Interviewer: The target is a glucan synthesis protein from Streptomyces: MDEVQLGALGRGERVESWLGEAPAREEALVASEERLGAWFPPGLRGLFLASDGWTHLDDCVEDVHPCGRVVWMRDSDVGTRVIETYDSIPGNEDDVQLFRRPIEIARGEDFRLLDPTGVGPDGEWAAYEFAPKYGDTTKYPSFSALFHSAYADMEEDQDEEGMD

The starting design is a 92-residue minibinder: MKAKEFLEELEKEDKKDISKRLKKAGIIMDIMDAYQEIVEKGEEDLDKIRDKAMEYLRKNRPDVPEEELKLGVGLILMLAVERQERERRERQ

Predicted complex (target, then binder):
Amino acid sequence: MDEVQLGALGRGERVESWLGEAPAREEALVASEERLGAWFPPGLRGLFLASDGWTHLDDCVEDVHPCGRVVWMRDSDVGTRVIETYDSIPGNEDDVQLFRRPIEIARGEDFRLLDPTGVGPDGEWAAYEFAPKYGDTTKYPSFSALFHSAYADMEEDQDEEGMD
Amino acid sequence: MKAKEFLEELEKEDKKDISKRLKKAGIIMDIMDAYQEIVEKGEEDLDKIRDKAMEYLRKNRPDVPEEELKLGVGLILMLAVERQERERRERQ
Repeated sequence: MDEVQLGALGRGERVESWLGEAPAREEALVASEERLGAWFPPGLRGLFLASDGWTHLDDCVEDVHPCGRVVWMRDSDVGTRVIETYDSIPGNEDDVQLFRRPIEIARGEDFRLLDPTGVGPDGEWAAYEFAPKYGDTTKYPSFSALFHSAYADMEEDQDEEGMD
Repeated sequence: MKAKEFLEELEKEDKKDISKRLKKAGIIMDIMDAYQEIVEKGEEDLDKIRDKAMEYLRKNRPDVPEEELKLGVGLILMLAVERQERERRERQ
């Protein structure tokens, strides 16, 4: 990410990689939680109350789904395909068990996942970034930790390359 | 049959080690894409499956060493044989 922090080219100081969404209404959050059969953890719920999802500049890439599109990984088209693939190849039983537990909160080449069975004392769920090509899983204690890590990486790249 | 030779070599390897190597090479999803494109679309000749799978993986992942692609082809052949055996039972 050279001179453009979040994908916005030619806009100088403005970063348009994130276009603000309207806050989710309480009714939409409740309906989503009822559909899923689980309450959102506080950090994710807080994001939805400020912005119902998080979208990159090109509208085709959602860094966080709007609450109405959050789905269990085991129920999504892409998630189902990953589970079937890993289940077909011997030696992935632990990964397959992990994949059946979380909600999927982001689309893309990699998954962002929140696991309601890994709840900490603050009510937050264990969060994961998972790269299906490499089988790489990075665990975070919460949605907020995962989200902050994504922003820290972008800010670090911007600061290091700002003068070059 | 060259496909059977691939399968015999695959059985010498630890299956957890195979999965780990394919993940490290970053081709585990490409392997199943090739399986879908070739085996699930009806190819039943194991030697043709081998050749098509190798061509598919070379085209899509030219960055990956030949040894790892061959390991992936071996896995595709194993899955194809298991599919053929299952289908044979269901017809009987």

Where do they meet?

Designer: On a helical stretch of the target and nearby loops. From binder helix 3, I28, M29 and M32 cover a largely nonpolar patch made of target V82, T85, Y86, I89 and P132. Binder helix 2 reaches target P90, N92, D95 and Y134, while helix 5 rests against I89 and P90. All structures here, and all verdicts on binding, are computed rather than measured.

Interviewer: Trial 1 makes the binder mutations G26W, I28H and Q36Y. What happens?

Designer: Predicted affinity falls sharply. Originally, the binder's loop residue G26 grazes target K133 and Y134, I28 lies against Y86 and I89, and Q36 hydrogen-bonds to R81. The variant cannot be placed reliably. Crowding at the loop, polarity at 28 or a lost hydrogen bond could each contribute.

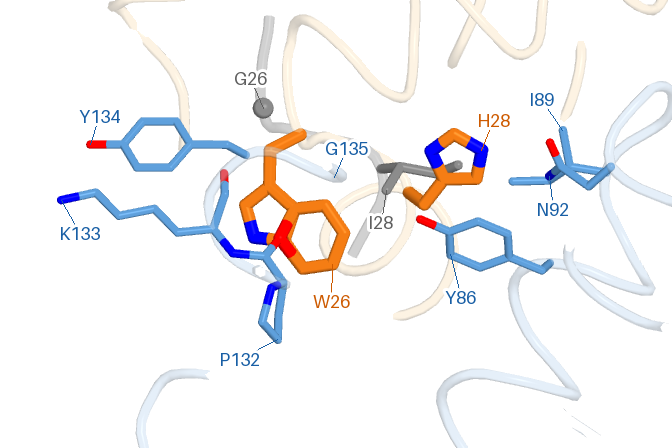
I28H and G26W near target Y86, I89, K133 and Y134, with old side chains gray, new ones orange and target residues blue. Each close-up shows one of several predicted models, with close polar atoms joined by dashes; some don't hold up in repeat predictions, and the text doesn't count them.

Interviewer: Trial 2 is K23M, in helix 2. How does it fare?

Designer: It ranks far lower than the start. Binder K23 lies along target Y86 and Y134, hydrogen-bonds to N92 and forms a salt bridge with D95. Methionine offers a similarly long chain without the charged tip. No dependable pose emerges, which suggests those polar bonds matter.

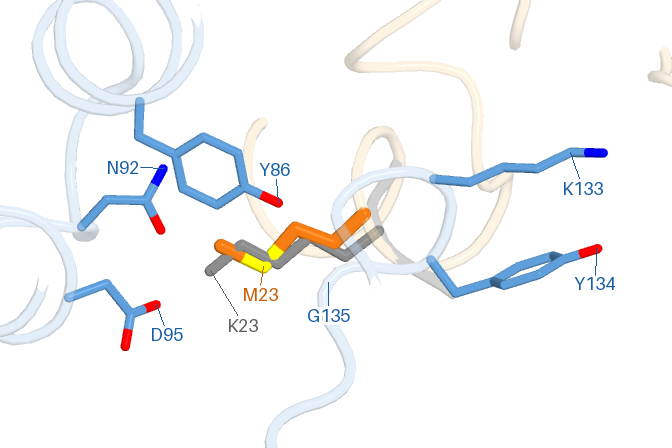
K23M beside target Y86, N92, D95 and Y134.

Interviewer: And M29L, in helix 3, for trial 3?

Designer: Computed binding goes down. Binder M29 nestles among target V82, T85 and P132, whereas the leucine variant's placement is uncertain. Both side chains are hydrophobic, so the patch may need methionine's flexible, unbranched reach.

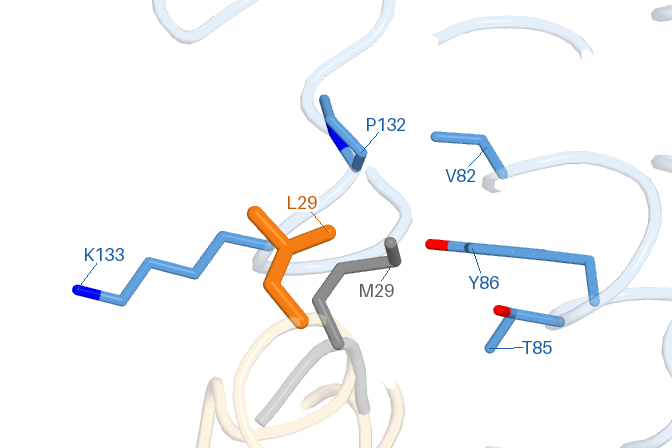
M29L beside target V82, T85 and P132.

Interviewer: What about trial 4, with S19I, G26Q and M29Y?

Designer: The modelled interaction gets much weaker, with no trustworthy pose. Isoleucine cannot make the side-chain hydrogen bond that serine offers from helix 2 to target N92. The other mutations add bulk near target K133 and P132, so the blame cannot be assigned.

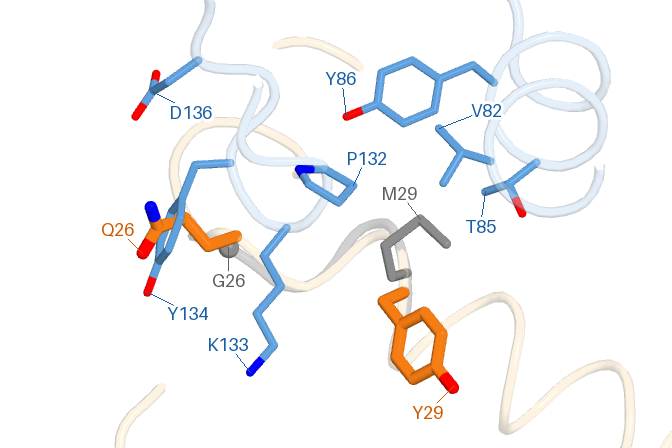
M29Y and G26Q laid onto the earlier pose, near target V82, P132 and K133.

Interviewer: Trial 5 makes R61H, in a binder loop. What follows?

Designer: Predicted affinity rises, and this becomes the current lead. Neither arginine nor histidine touches the target steadily. Elsewhere, binder M29 gains contact with target Y86, and binder I31 with I89. The effect may be indirect, but the contacts do not show how it arises.

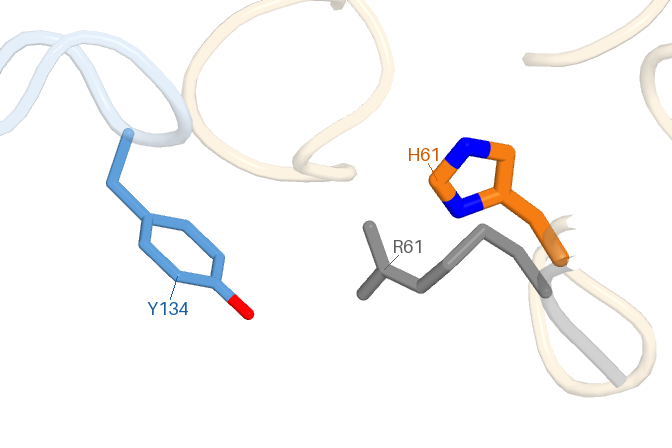
R61H, with target Y134.

Interviewer: With H61 carried forward, what do I28Y and L75I do in trial 6?

Designer: The design ranks far lower. Binder I28 sits against target Y86 and I89, and L75, in helix 5, also meets I89. The variant has no convincing placement. Tyrosine may be too large at 28, though the altered branching at 75 could also matter.

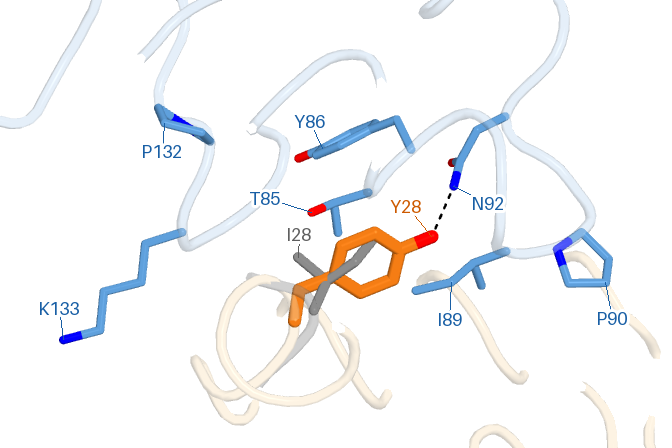
I28Y beside target Y86 and I89.

Interviewer: Trial 7 pairs K23Q with I31M. What is the result?

Designer: Computed binding drops steeply. Binder Q23 keeps the hydrogen bond to target N92 but loses lysine's salt bridge to D95 and its packing against Y86, Y134 and G135. Position 31, in helix 3, still meets target I89, while binder M29 loses Y86. Taken with K23M, this points toward the missing lysine, although I31M is not tested alone.

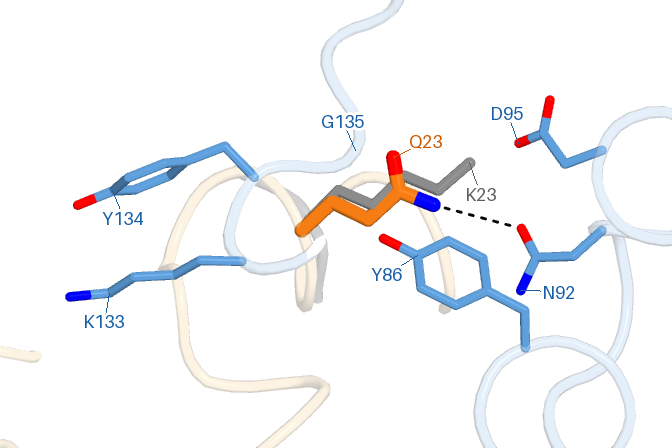
K23Q among target Y86, N92, D95 and Y134.

Interviewer: How about I18P, L22A and G26M in trial 8?

Designer: That variant is much less likely to bind, by the model, and its pose is unresolved. Binder I18 has no lasting target contact, but proline could disrupt helix 2. Alanine shortens L22, which leans on target I89, and methionine adds bulk at the loop. Any of these might be responsible.

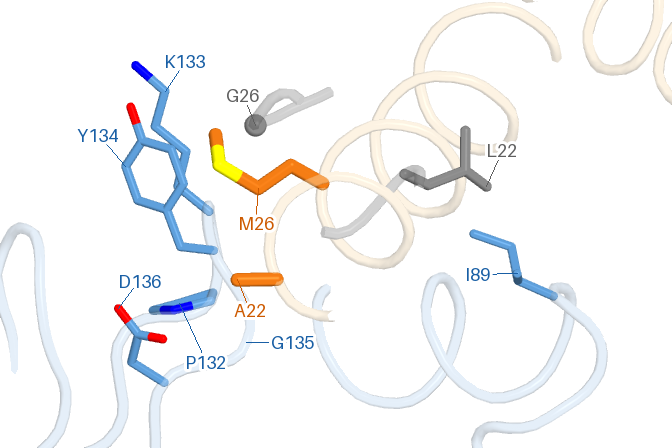
G26M and L22A laid onto the earlier pose, near target I89, K133 and Y134.

Interviewer: Trial 9 changes helix 3 with I31V and M32Y. How does it compare?

Designer: It ranks higher and becomes the current lead. Binder M32 touches only target T85, whereas Y32 lies against E84, T85 and S88 and hydrogen-bonds to E84 and S88. A ring tipped with a hydroxyl seems well suited to this polar part of the target helix. The shorter V31 loses contact with target I89, so tyrosine looks the likelier contributor, but the mutations are not separated, and both carry forward.

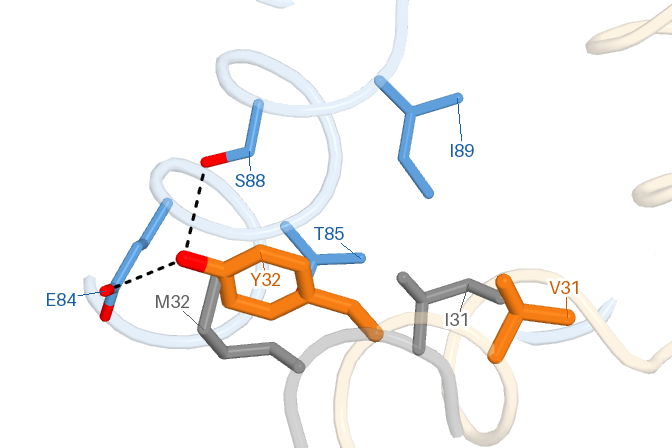
M32Y and I31V beside target E84, T85, S88 and I89.

Interviewer: What does S19A do in trial 10?

Designer: Predicted affinity is about unchanged, and the current lead keeps serine. Binder S19 hydrogen-bonds to target N92, while alanine rests against G91 instead. That bond appears dispensable, or else the new contact offsets its loss.

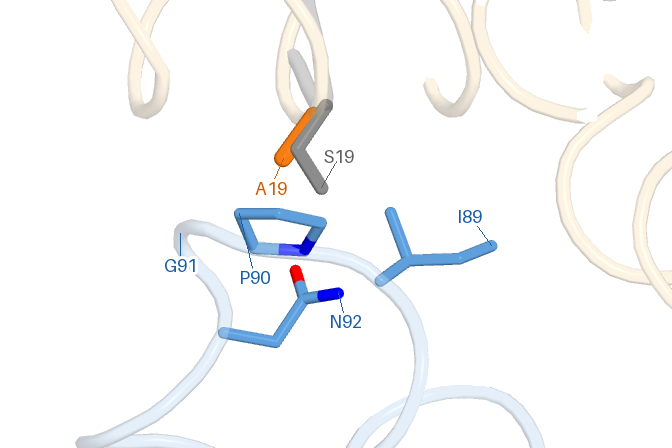
S19A near target G91 and N92.

Interviewer: And K16R, in helix 2, for trial 11?

Designer: The modelled interaction gets weaker. Binder K16 only brushes target G91, and arginine makes no consistent contact. The positive charge is preserved, and so small a change in contacts does not explain the result.

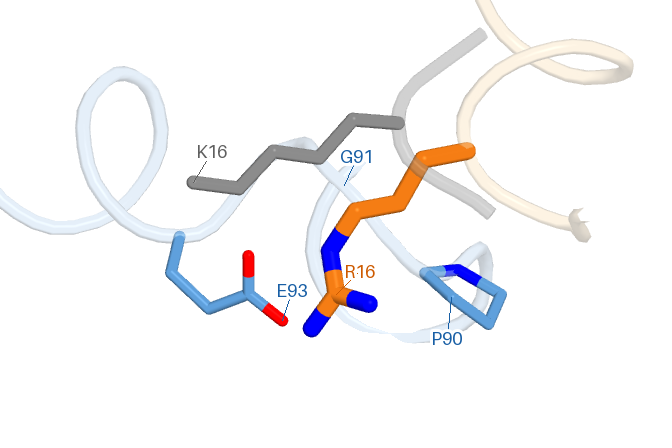
K16R near target P90, G91 and E93.

Interviewer: Trial 12 combines M29L and Y32R. Where does it land?

Designer: Far lower in the ranking. Binder L29 touches target P132 and K133, giving up methionine's hold on V82, T85 and Y86. Binder R32 retains T85 but loses tyrosine's packing and hydrogen bonds with E84 and S88. Despite its charge, it forms no salt bridge with E84. M29L already ranks lower alone, and the losses at 32 probably add to that.

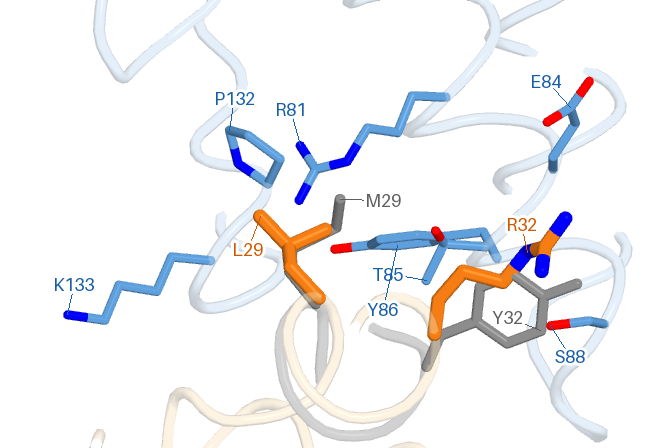
M29L and Y32R beside target E84, T85, S88 and P132.

Interviewer: What comes of K16L, L22R and L75W in trial 13?

Designer: Computed binding goes down a long way, and no reliable complex is predicted. In the current lead, binder K16 and L22 skim target G91 and K133 respectively, while L75 meets I89. Tryptophan might crowd that spot, or a charge at 22 might disturb the binder's own packing, but the effects cannot be disentangled.

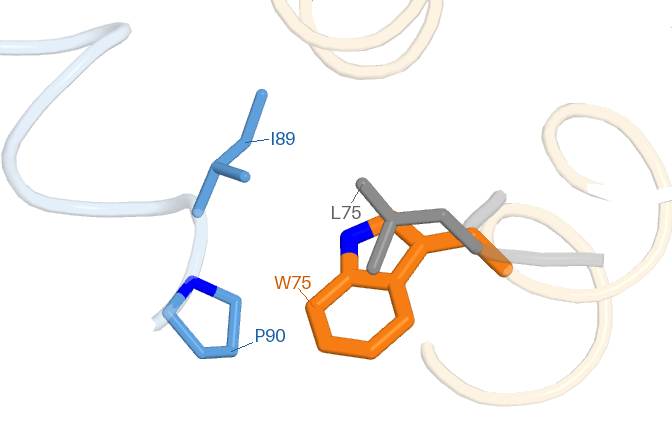
L75W laid onto the earlier pose, beside target I89 and P90.

Interviewer: Trial 14 introduces S19L and G26L. What is the verdict?

Designer: Predicted affinity falls heavily, leaving the pose uncertain. Binder S19 faces target N92, and G26 lies close to K133 and Y134. Both are small residues opposite target loops, so there may be too little room for leucine at one or both.

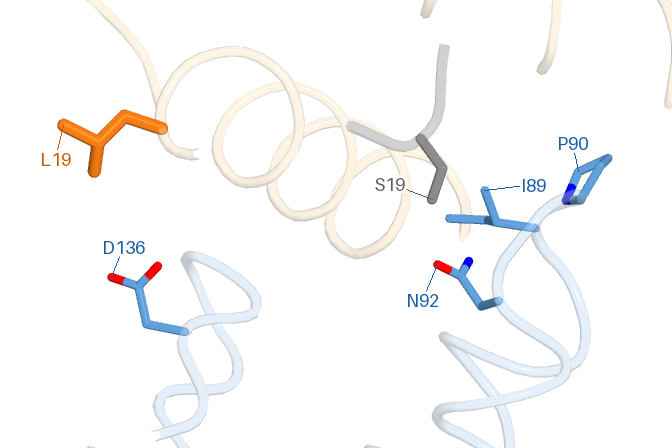
S19L laid onto the earlier pose, near target I89, P90 and N92.

Interviewer: And M29Q alone, in trial 15?

Designer: It is less likely to bind, by the model. Binder Q29 keeps target P132 but loses V82, T85 and Y86. Glutamine has roughly methionine's length, yet its polar amide probably suits this patch poorly. Together with the leucine result, this suggests that both shape and hydrophobicity count.

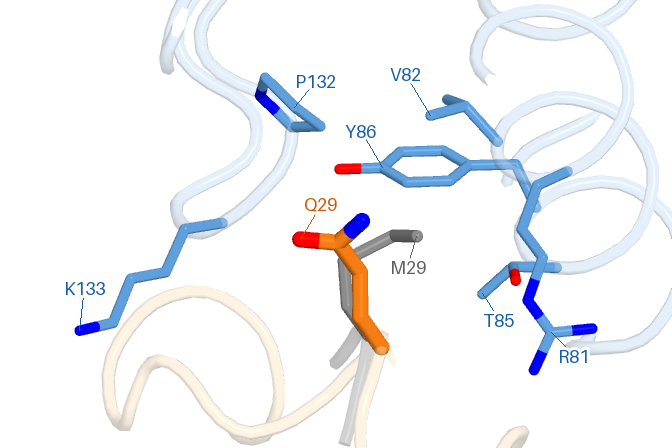
M29Q among target V82, T85, Y86 and P132.

Interviewer: Trial 16 brings S19Y and I28L. How do they do?

Designer: The modelled interaction becomes far weaker, without a credible pose. Tyrosine puts a large ring where binder S19 meets target N92. Leucine preserves the greasy character of binder I28 but changes the shape offered to Y86 and I89. Either could spoil a close fit.

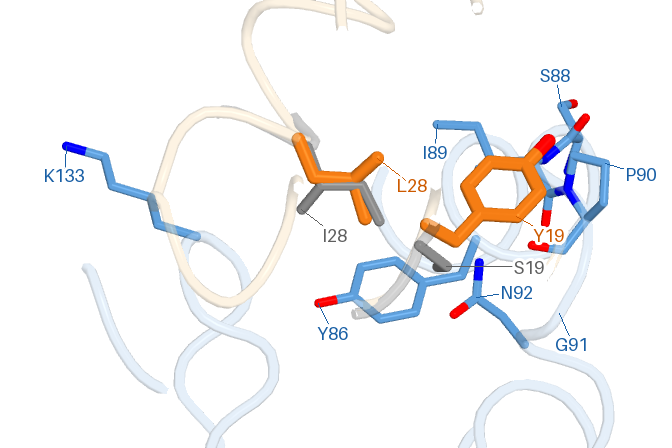
I28L and S19Y laid onto the earlier pose, near target Y86, I89 and N92.

Interviewer: What about K15D, S19A and L75S in trial 17?

Designer: Computed binding goes up, making this the current lead. Binder position 15, in helix 2, touches target P90 with either charge. A19 again trades the N92 hydrogen bond for contact with G91, and S75 gives up leucine's contact with I89. Meanwhile, binder K16 settles against target G91, and binder V31 against I89. Since S19A alone is about neutral, the gain presumably involves the other mutations or the combination, perhaps through a small shift in seating.

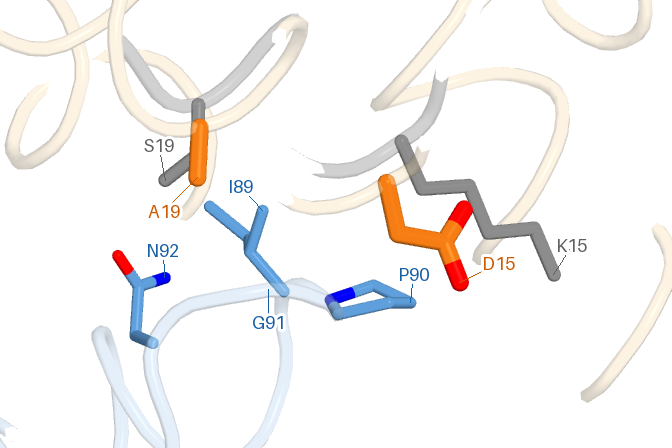
S19A and K15D beside target P90, G91 and N92.

Interviewer: Trial 18 adds G26Y and M29Q. What happens?

Designer: The variant ranks far lower and cannot be positioned with confidence. Binder M29 spans target V82, T85, Y86 and P132, and glutamine there is already unfavorable alone. A tyrosine replacing binder G26 may compound that by crowding target K133 and Y134.

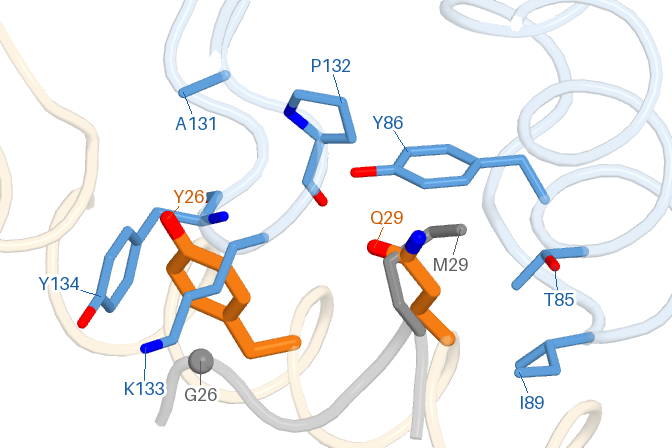
M29Q and G26Y laid onto the earlier pose, near target Y86, P132, K133 and Y134.

Interviewer: Which design is best overall?

Designer: The one from trial 17, carrying K15D, S19A, I31V, M32Y, R61H and L75S. It ranks far higher than the start, and its interface is predicted with confidence. Its sequence is: MKAKEFLEELEKEDDKDIAKRLKKAGIIMDVYDAYQEIVEKGEEDLDKIRDKAMEYLRKNHPDVPEEELKLGVGSILMLAVERQERERRERQ

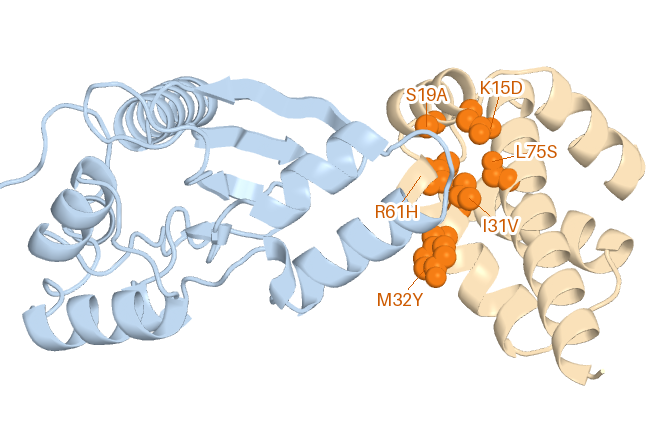
The final complex, with the target pale blue, the binder pale orange and side chains that differ from the start as orange spheres.

Interviewer: So what does this target want from a binder?

Designer: The predictions favor a closely fitted hydrophobic center with polar bonds around it. At binder position 23 they favor lysine, whose chain lies along target Y86 and Y134 while its tip reaches N92 and D95. At 29 they favor flexible, nonpolar methionine over leucine or glutamine. Isoleucine at 28 covers target Y86 and I89, and tyrosine at 32 lies along E84, T85 and S88, keeping its hydrogen bond to E84 in the final model. The evidence for those two positions comes only from combined mutations.

Around that center, binder D33 forms a salt bridge and Q36 a hydrogen bond with target R81. Binder D15, K16, A19, V31 and M78 enclose the target loop from I89 to G91.

The predictions also favor small residues facing the target's loops: alanine or serine at 19, and glycine at 26. Every variant with something larger at either ranks far lower, though always alongside other mutations. By the model, the things to avoid are bulk there, loss of the charge at 23, and trust in seemingly conservative swaps, since even M29L and K16R lower predicted affinity.